Substitutions in a minibinder against a cold shock domain-containing protein

The binder covers a surface of strands, loops and a short helical stretch on a cold shock domain-containing protein from Actinomycetota. Small nonpolar side chains lie there among arginines, a histidine and a glutamate. None of these binders has been made or assayed, so both the structures and the effects on binding are predictions.

Target sequence: MSSDLSASSTGVVTEFSDPSGLGVITDERGRQWPFHCVSLEDGTRTVEIGVRVSFVQGFRVARPEAVHIIRL

Starting binder, 83 residues: MSLEEKERIIRNAVEYVEEYGERYRDSVIGYVVPIVKEEGLLREDKLIEMFRRLGLRRAKEKGSKELAEIYEETVRRIRKLAQ

Co-folded model of the target and the binder:
Amino acid sequence: MSSDLSASSTGVVTEFSDPSGLGVITDERGRQWPFHCVSLEDGTRTVEIGVRVSFVQGFRVARPEAVHIIRL
Amino acid sequence: MSLEEKERIIRNAVEYVEEYGERYRDSVIGYVVPIVKEEGLLREDKLIEMFRRLGLRRAKEKGSKELAEIYEETVRRIRKLAQ
């Protein structure tokens, strides 16, 4: 199958905690999406508050989360 | 929350550690432990032992002593918080 881009969302990183790698993306409609640093697609473990990102609305362990996070 | 839902969270946590634990050790532990707390599972001794047992089995299947250590450390932290 040729690659089809999955639907993605955009937002801004509004919270991030370095010790845990947990953060929050606030999307363009104001909805908040928790994320974990493992979902940063470039393999880095941290991201600065204020960075614009794209992401896929997904689910991890026990809750909906932003996954496949790409810095814009 | 039903027992089935609790067990599903435990299995998801096992898979999460298996997938990301070796690369993201401290971050993965720092993700899983708070979820166990937030979902009210800290004192669910049978479920925490299920997590440990399944995790150690996955680590053995992969031949990864590091992964086994990550599962054991995760359990130690859960049990410390449950005191």

Binder helix 1 presents I9, N12, Y16, Y20 and Y24, and helix 2 presents S27, Y31, I35 and E39. Each variant is made from, and compared with, the best design so far, called the reference. All substitutions are in the binder.

1. Y16H with S27T is predicted to be very harmful. In the reference, Y16 hydrogen-bonds to target H36 and lies against V38, R60 and V61, while S27 bonds to target H36 and R45. The variant has no reliable pose. A shorter histidine may fail to span the tyrosine's site, but either substitution could be responsible.

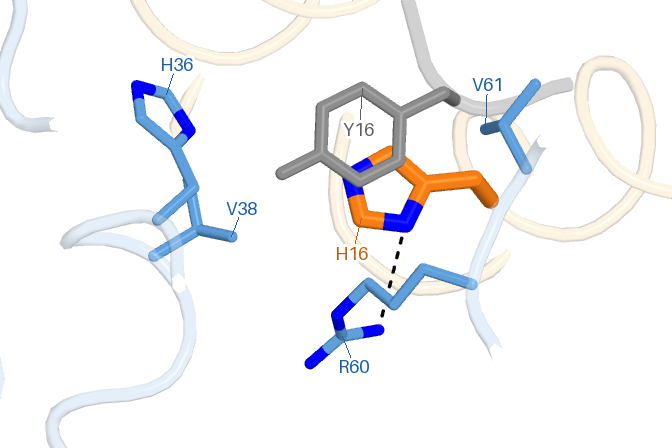
Y16H beside target H36, V38, R60 and V61, with the old side chain gray, the new one orange and target residues blue. Here and below, any dashes link polar atoms that lie close in one sampled model; the text follows the consensus of the predictions, so the two can differ.

2. The pair I9F and Y31F is also predicted to do great harm. No dependable binding arrangement emerges. Phenylalanine adds bulk where I9 meets target A62, and at 31 it lacks the hydroxyl that bonds to target E65. Either could unseat the binder.

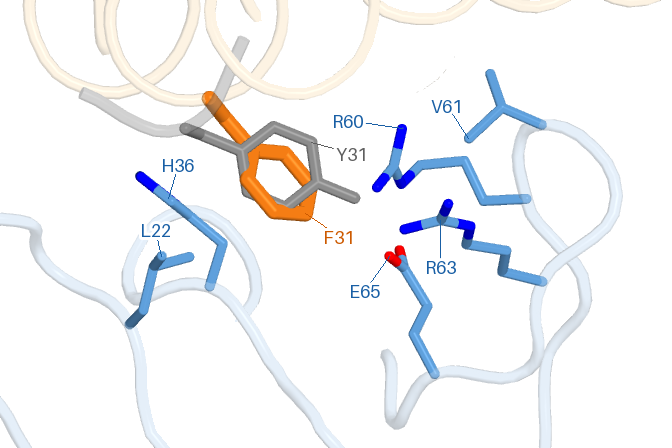
Y31F among target L22, H36, V61 and E65.

3. Together, S27A and E39Q are predicted to be helpful. Alanine gives up the hydrogen bond to target R45 but keeps the backbone bond to H36, and Q39 rests on target A62 as glutamate did. Binder Y31 gains a bond to the target R60 backbone, I35 shifts from target V61 to R63, and Y20 stops packing against R60. The serine's bond seems dispensable, though the gain belongs to the pair. This variant becomes the reference.

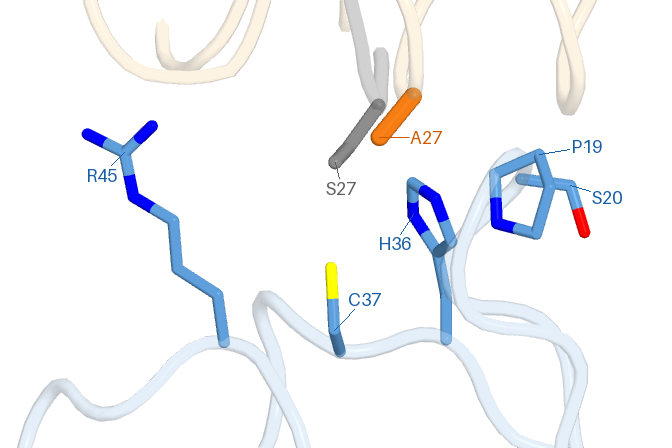
S27A near target S20, H36, C37 and R45.

4. Combining Y24F with A27S is predicted to be strongly harmful. F24 still lies against target V38 and R45, and S27 keeps the backbone bond to H36, but binder R23 loses its bond to the target G43 backbone. These modest changes do not clearly explain so large a drop.

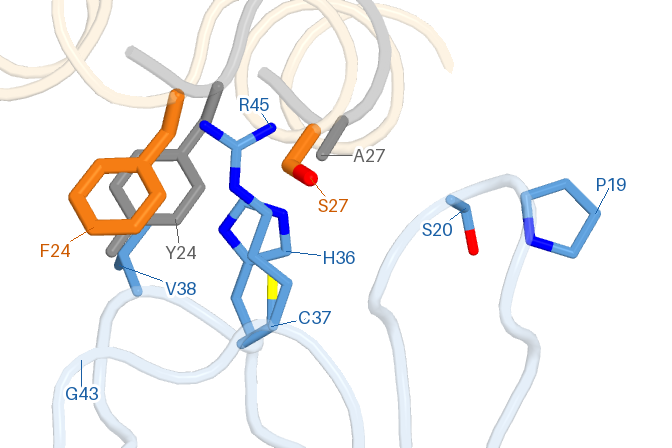
Y24F and A27S near target H36, V38, G43 and R45.

5. A27L alone is predicted to be helpful. Leucine retains the backbone bond to target H36 and reaches S20, suggesting that it fills space alanine leaves open. Binder Y20 and I35 return to target R60 and V61, while the Y31 bond to R60 and the packing of Y16 on H36 and I35 on R63 disappear. L27 is carried forward.

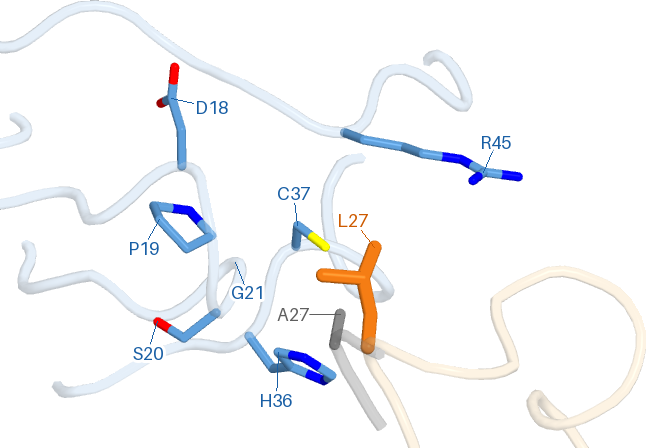
A27L beside target S20, H36, C37 and R45.

6. For R23Q, the prediction is severe harm. Binder R23, in helix 1, bonds to the target G43 backbone and, through its own backbone, to R45. Glutamine removes a positive charge close to that target arginine, which might seem useful, yet no convincing pose results. Length or charge may matter here, but the contacts do not settle the cause.

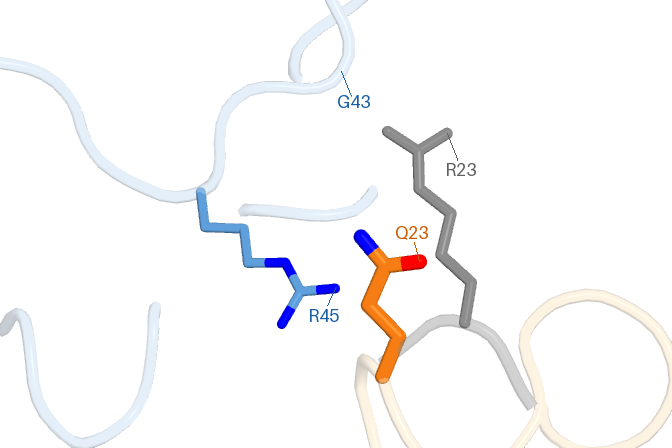
R23Q near target G43 and R45, with the variant laid onto the earlier design's pose.

7. G30L with P34A is predicted to be helpful. Neither original residue in helix 2 makes steady contact; now L30 rests against target S20 and A34 grazes L22. Binder I35 moves from target V61 to R63 and E38 forms a salt bridge with R63, while Y20 lets go of R60. Replacing glycine and proline may also steady the helix. Both substitutions enter the reference, with their separate shares unknown.

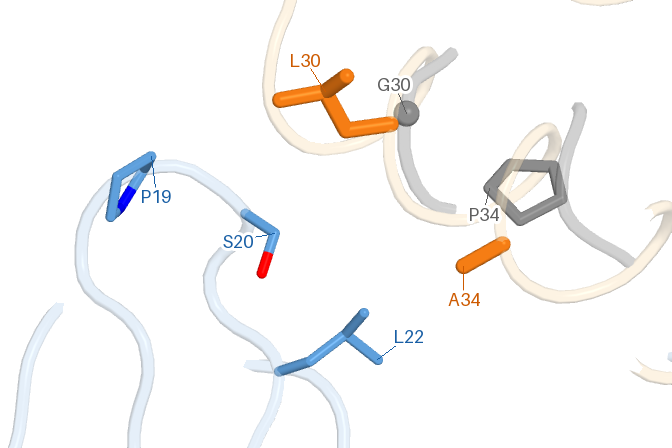
G30L and P34A beside target P19, S20 and L22.

8. L27T is predicted to be harmless, with no clear gain. In the current reference, L27 lies against target S20, C37 and R45. Threonine loses the R45 contact but keeps the other packing and the backbone bond to H36, so a compact branched side chain appears sufficient. Leucine stays.

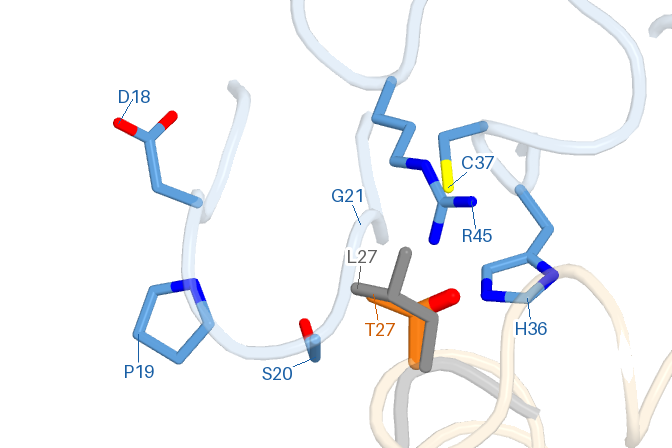
L27T beside target S20, H36, C37 and R45.

9. A13V and R23K together leave predicted binding about the same. Valine, like alanine, only brushes target V61. Lysine preserves the backbone bond to target R45 without the close approach of like charges, and binder Y16 regains packing on H36. Lysine's tolerance, unlike glutamine's, fits a preference for a long, positive side chain at 23. Neither substitution is kept.

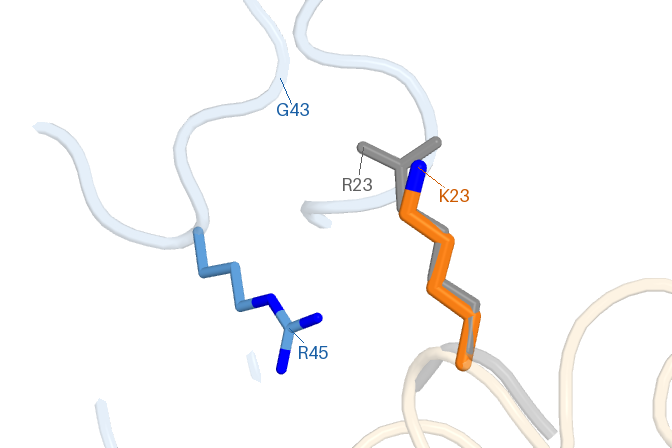
R23K near target G43 and R45.

10. N12G is predicted to be harmless but no improvement. Asparagine lies against target V61 and hydrogen-bonds to its backbone, whereas glycine hardly reaches it. A well-formed hydrogen bond can evidently contribute little, perhaps because water serves almost as well. The reference retains N12.

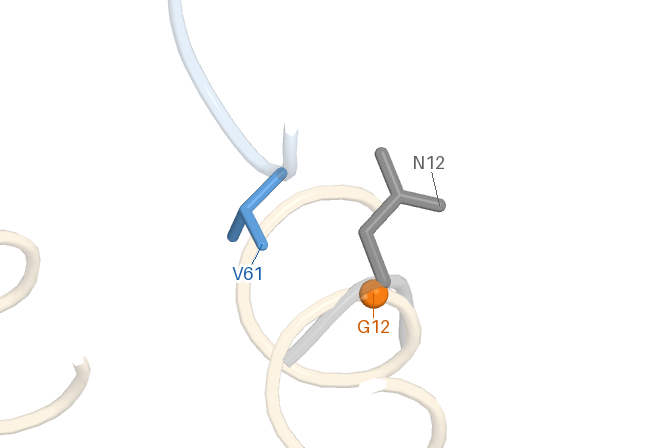
N12G beside target V61.

11. Pairing L27D with I35L is predicted to be very harmful. Aspartate forms a salt bridge with target R45 and still touches C37, but leaves S20. L35 adds target V61 to its R63 contact. Meanwhile, binder R23 and Y24 both lose hold of R45. The new charge may draw that arginine away from its partners, although I35L could share the blame.

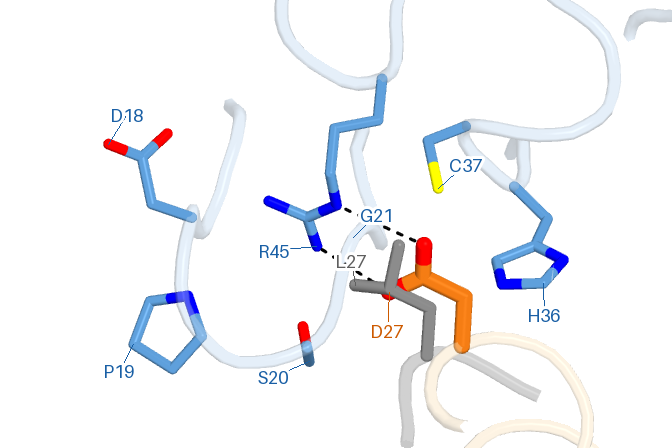
L27D beside target S20, H36, C37 and R45.

12. Large harm is predicted for A13L with Y24L. L13 now presses against target V61, and L24 meets V38 and R45 as tyrosine did. Binder Y20 regains its bond to target R60, but L27 loses C37. Crowding at 13 or the missing ring at 24 could shift the fit, even with similar partners in contact.

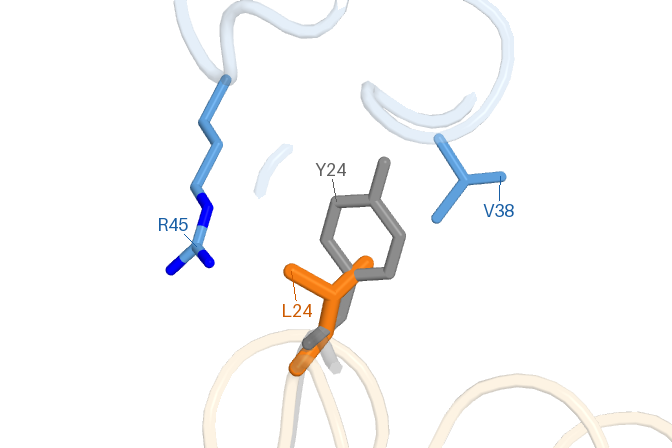
Y24L against target V38 and R45.

13. On its own, A13E is predicted to be highly harmful. Alanine sits just at the edge of target V61, and the glutamate variant finds no trustworthy pose. A larger, charged group probably fits poorly beside this nonpolar side chain, where it would be partly shielded from water.

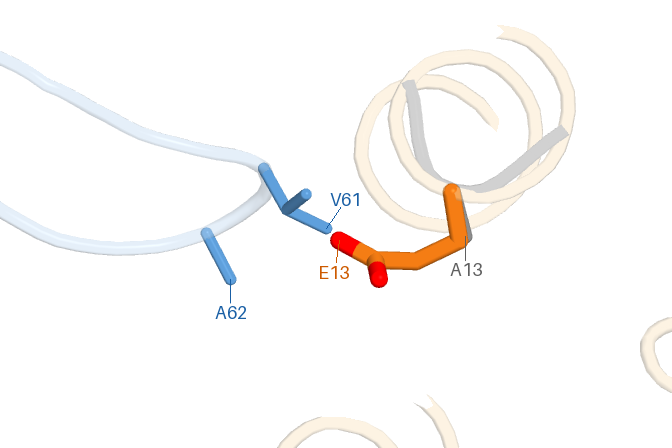
A13E near target V61 and A62, with the variant laid onto the earlier design's pose.

14. Y31F with E38M is predicted to be severely harmful. The pair removes the groups that hydrogen-bond to target E65 and form the salt bridge with R63, and the pose becomes unreliable. Both variants containing F31 fare badly, which points toward the tyrosine hydroxyl without isolating it.

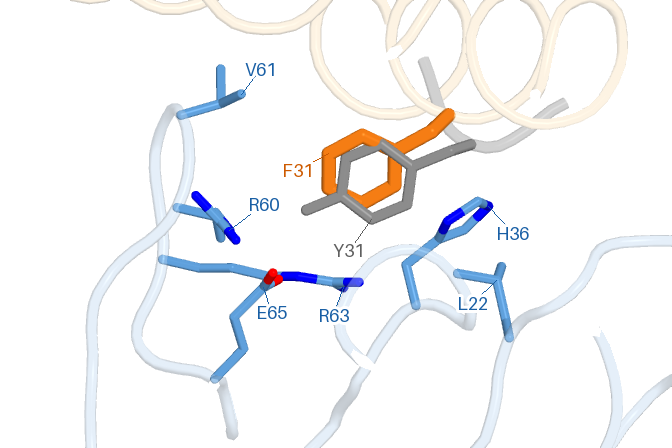
Y31F among target L22, H36, R63 and E65.

15. The combination of I9T and L27W is predicted to be harmful. Threonine only skims target V61 and A62, where isoleucine sat firmly on A62. Tryptophan keeps leucine's partners, target S20, H36, C37 and R45, so its bulk brings no new ones. Looser packing at 9 or a tight fit at 27 may explain the decline.

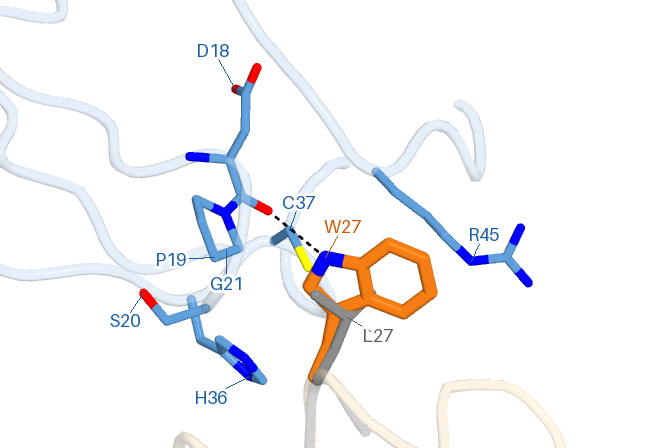
L27W beside target S20, H36, C37 and R45.

16. N12L is predicted to do serious harm. Leucine lies against target V61 without the hydrogen bond to its backbone. Binder I35 also gains V61, but L27 loses target C37 and L30 loses S20. Since glycine gives up the same bond harmlessly, the likelier problem is that leucine's nonpolar bulk shifts the binder.

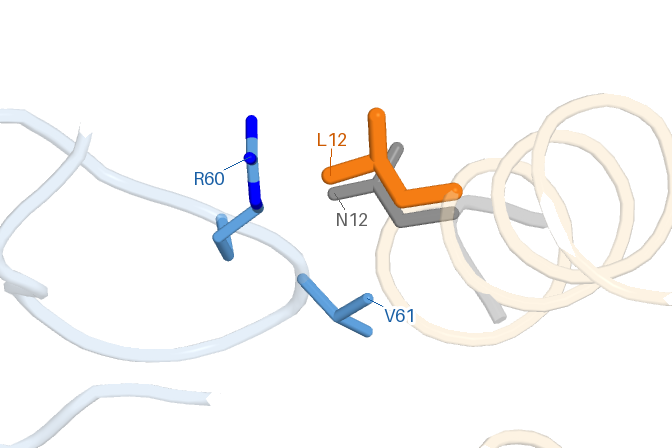
N12L beside target R60 and V61.

17. Y16D is predicted to be very harmful. Aspartate cannot reproduce the ring's broad contact with target V38, R60 and V61, and is probably too short to bond to H36. No credible pose remains. This single substitution shows the importance of position 16, and suggests that a negative charge near target R60 is no replacement for packing.

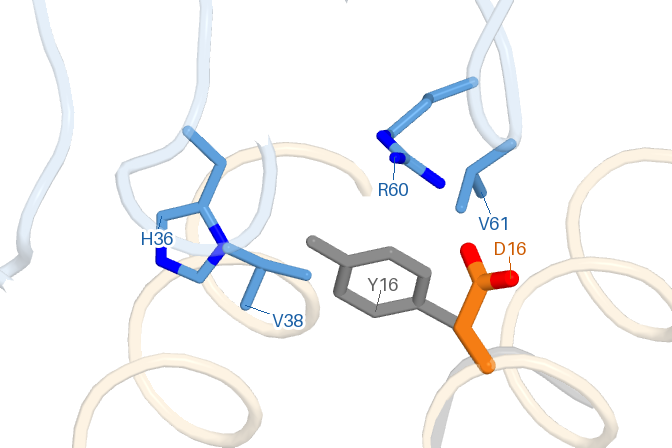
Y16D among target H36, V38, R60 and V61, with the variant laid onto the earlier design's pose.

18. With A13I and Y31H, the predicted effect is strongly harmful. H31 still touches target L22 and H36 but loses V61 and the bond to E65. Binder I13 and I35 now lie against V61, while L27, L30 and I35 lose target C37, S20 and R63, respectively. Histidine's shorter reach, bulk at 13, or both may displace helix 2.

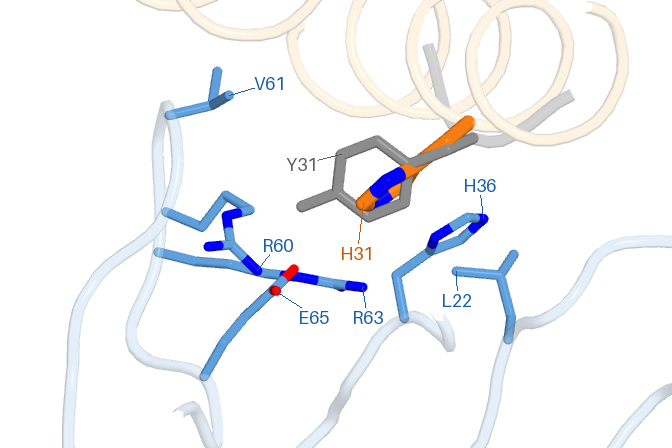
Y31H among target L22, H36, V61 and E65.

19. Q39E is predicted to be harmless, with no benefit either. Both side chains rest on target A62, and the charge seems to matter little. This reversal suggests that S27A supplied the gain in variant 3, although the surrounding sequence has since changed. Q39 remains.

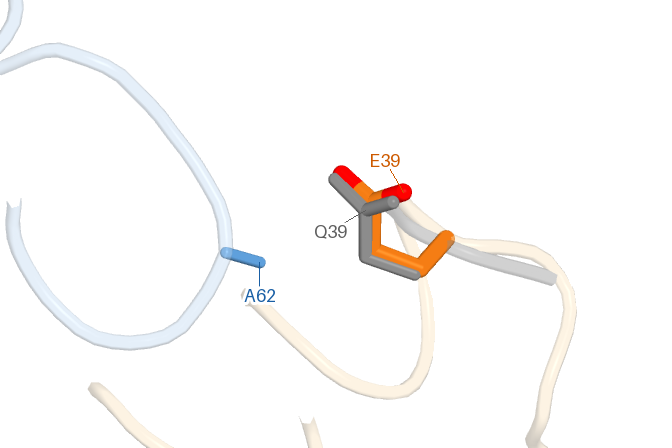
Q39E beside target A62.

The best design is variant 7, which carries S27L, G30L, P34A and E39Q relative to the start. It is predicted to bind far better than the starting design, with a confidently modelled interface.

Final sequence: MSLEEKERIIRNAVEYVEEYGERYRDLVILYVVAIVKEQGLLREDKLIEMFRRLGLRRAKEKGSKELAEIYEETVRRIRKLAQ

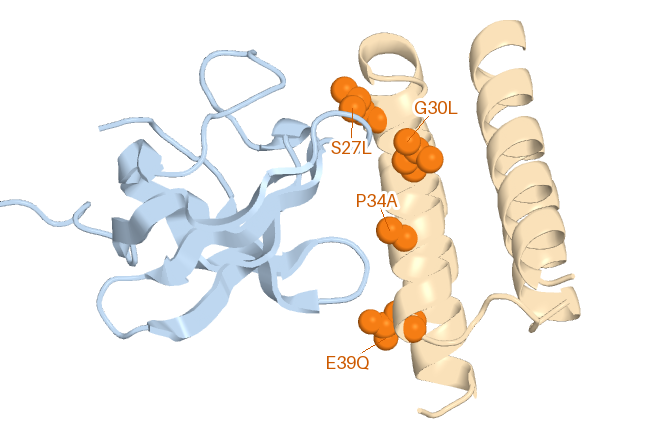
The whole final complex, with the target pale blue, the binder pale orange and side chains that differ from the start as orange spheres.

Against this target, the predictions favor a core of binder tyrosines: Y16 bonding to target H36 and covering V38, R60 and V61, Y31 spanning L22, H36 and V61 to bond to E65, and Y24 lying on V38 and R45. Every variant replacing one of them fares far worse, though only position 16 is changed alone.

Beside target S20 and C37, they favor a medium-sized, uncharged side chain at binder position 27, either leucine or threonine, with its backbone bonded to H36. Leucine at 30 and alanine at 34 help as a pair. Position 23 appears to suit arginine or lysine. Around the edge, the favored design places binder I9 on target A62, Y20 on V38, and I35 and E38 against R63, while position 39 accepts glutamine or glutamate.

The predictions argue against crowding target V61: binder position 12 suits asparagine or glycine, and position 13 alanine or valine. They disfavor leucine at 12, glutamate at 13, aspartate at 16 and glutamine at 23. Aspartate and tryptophan at 27 also warrant caution, although each appears only alongside another substitution.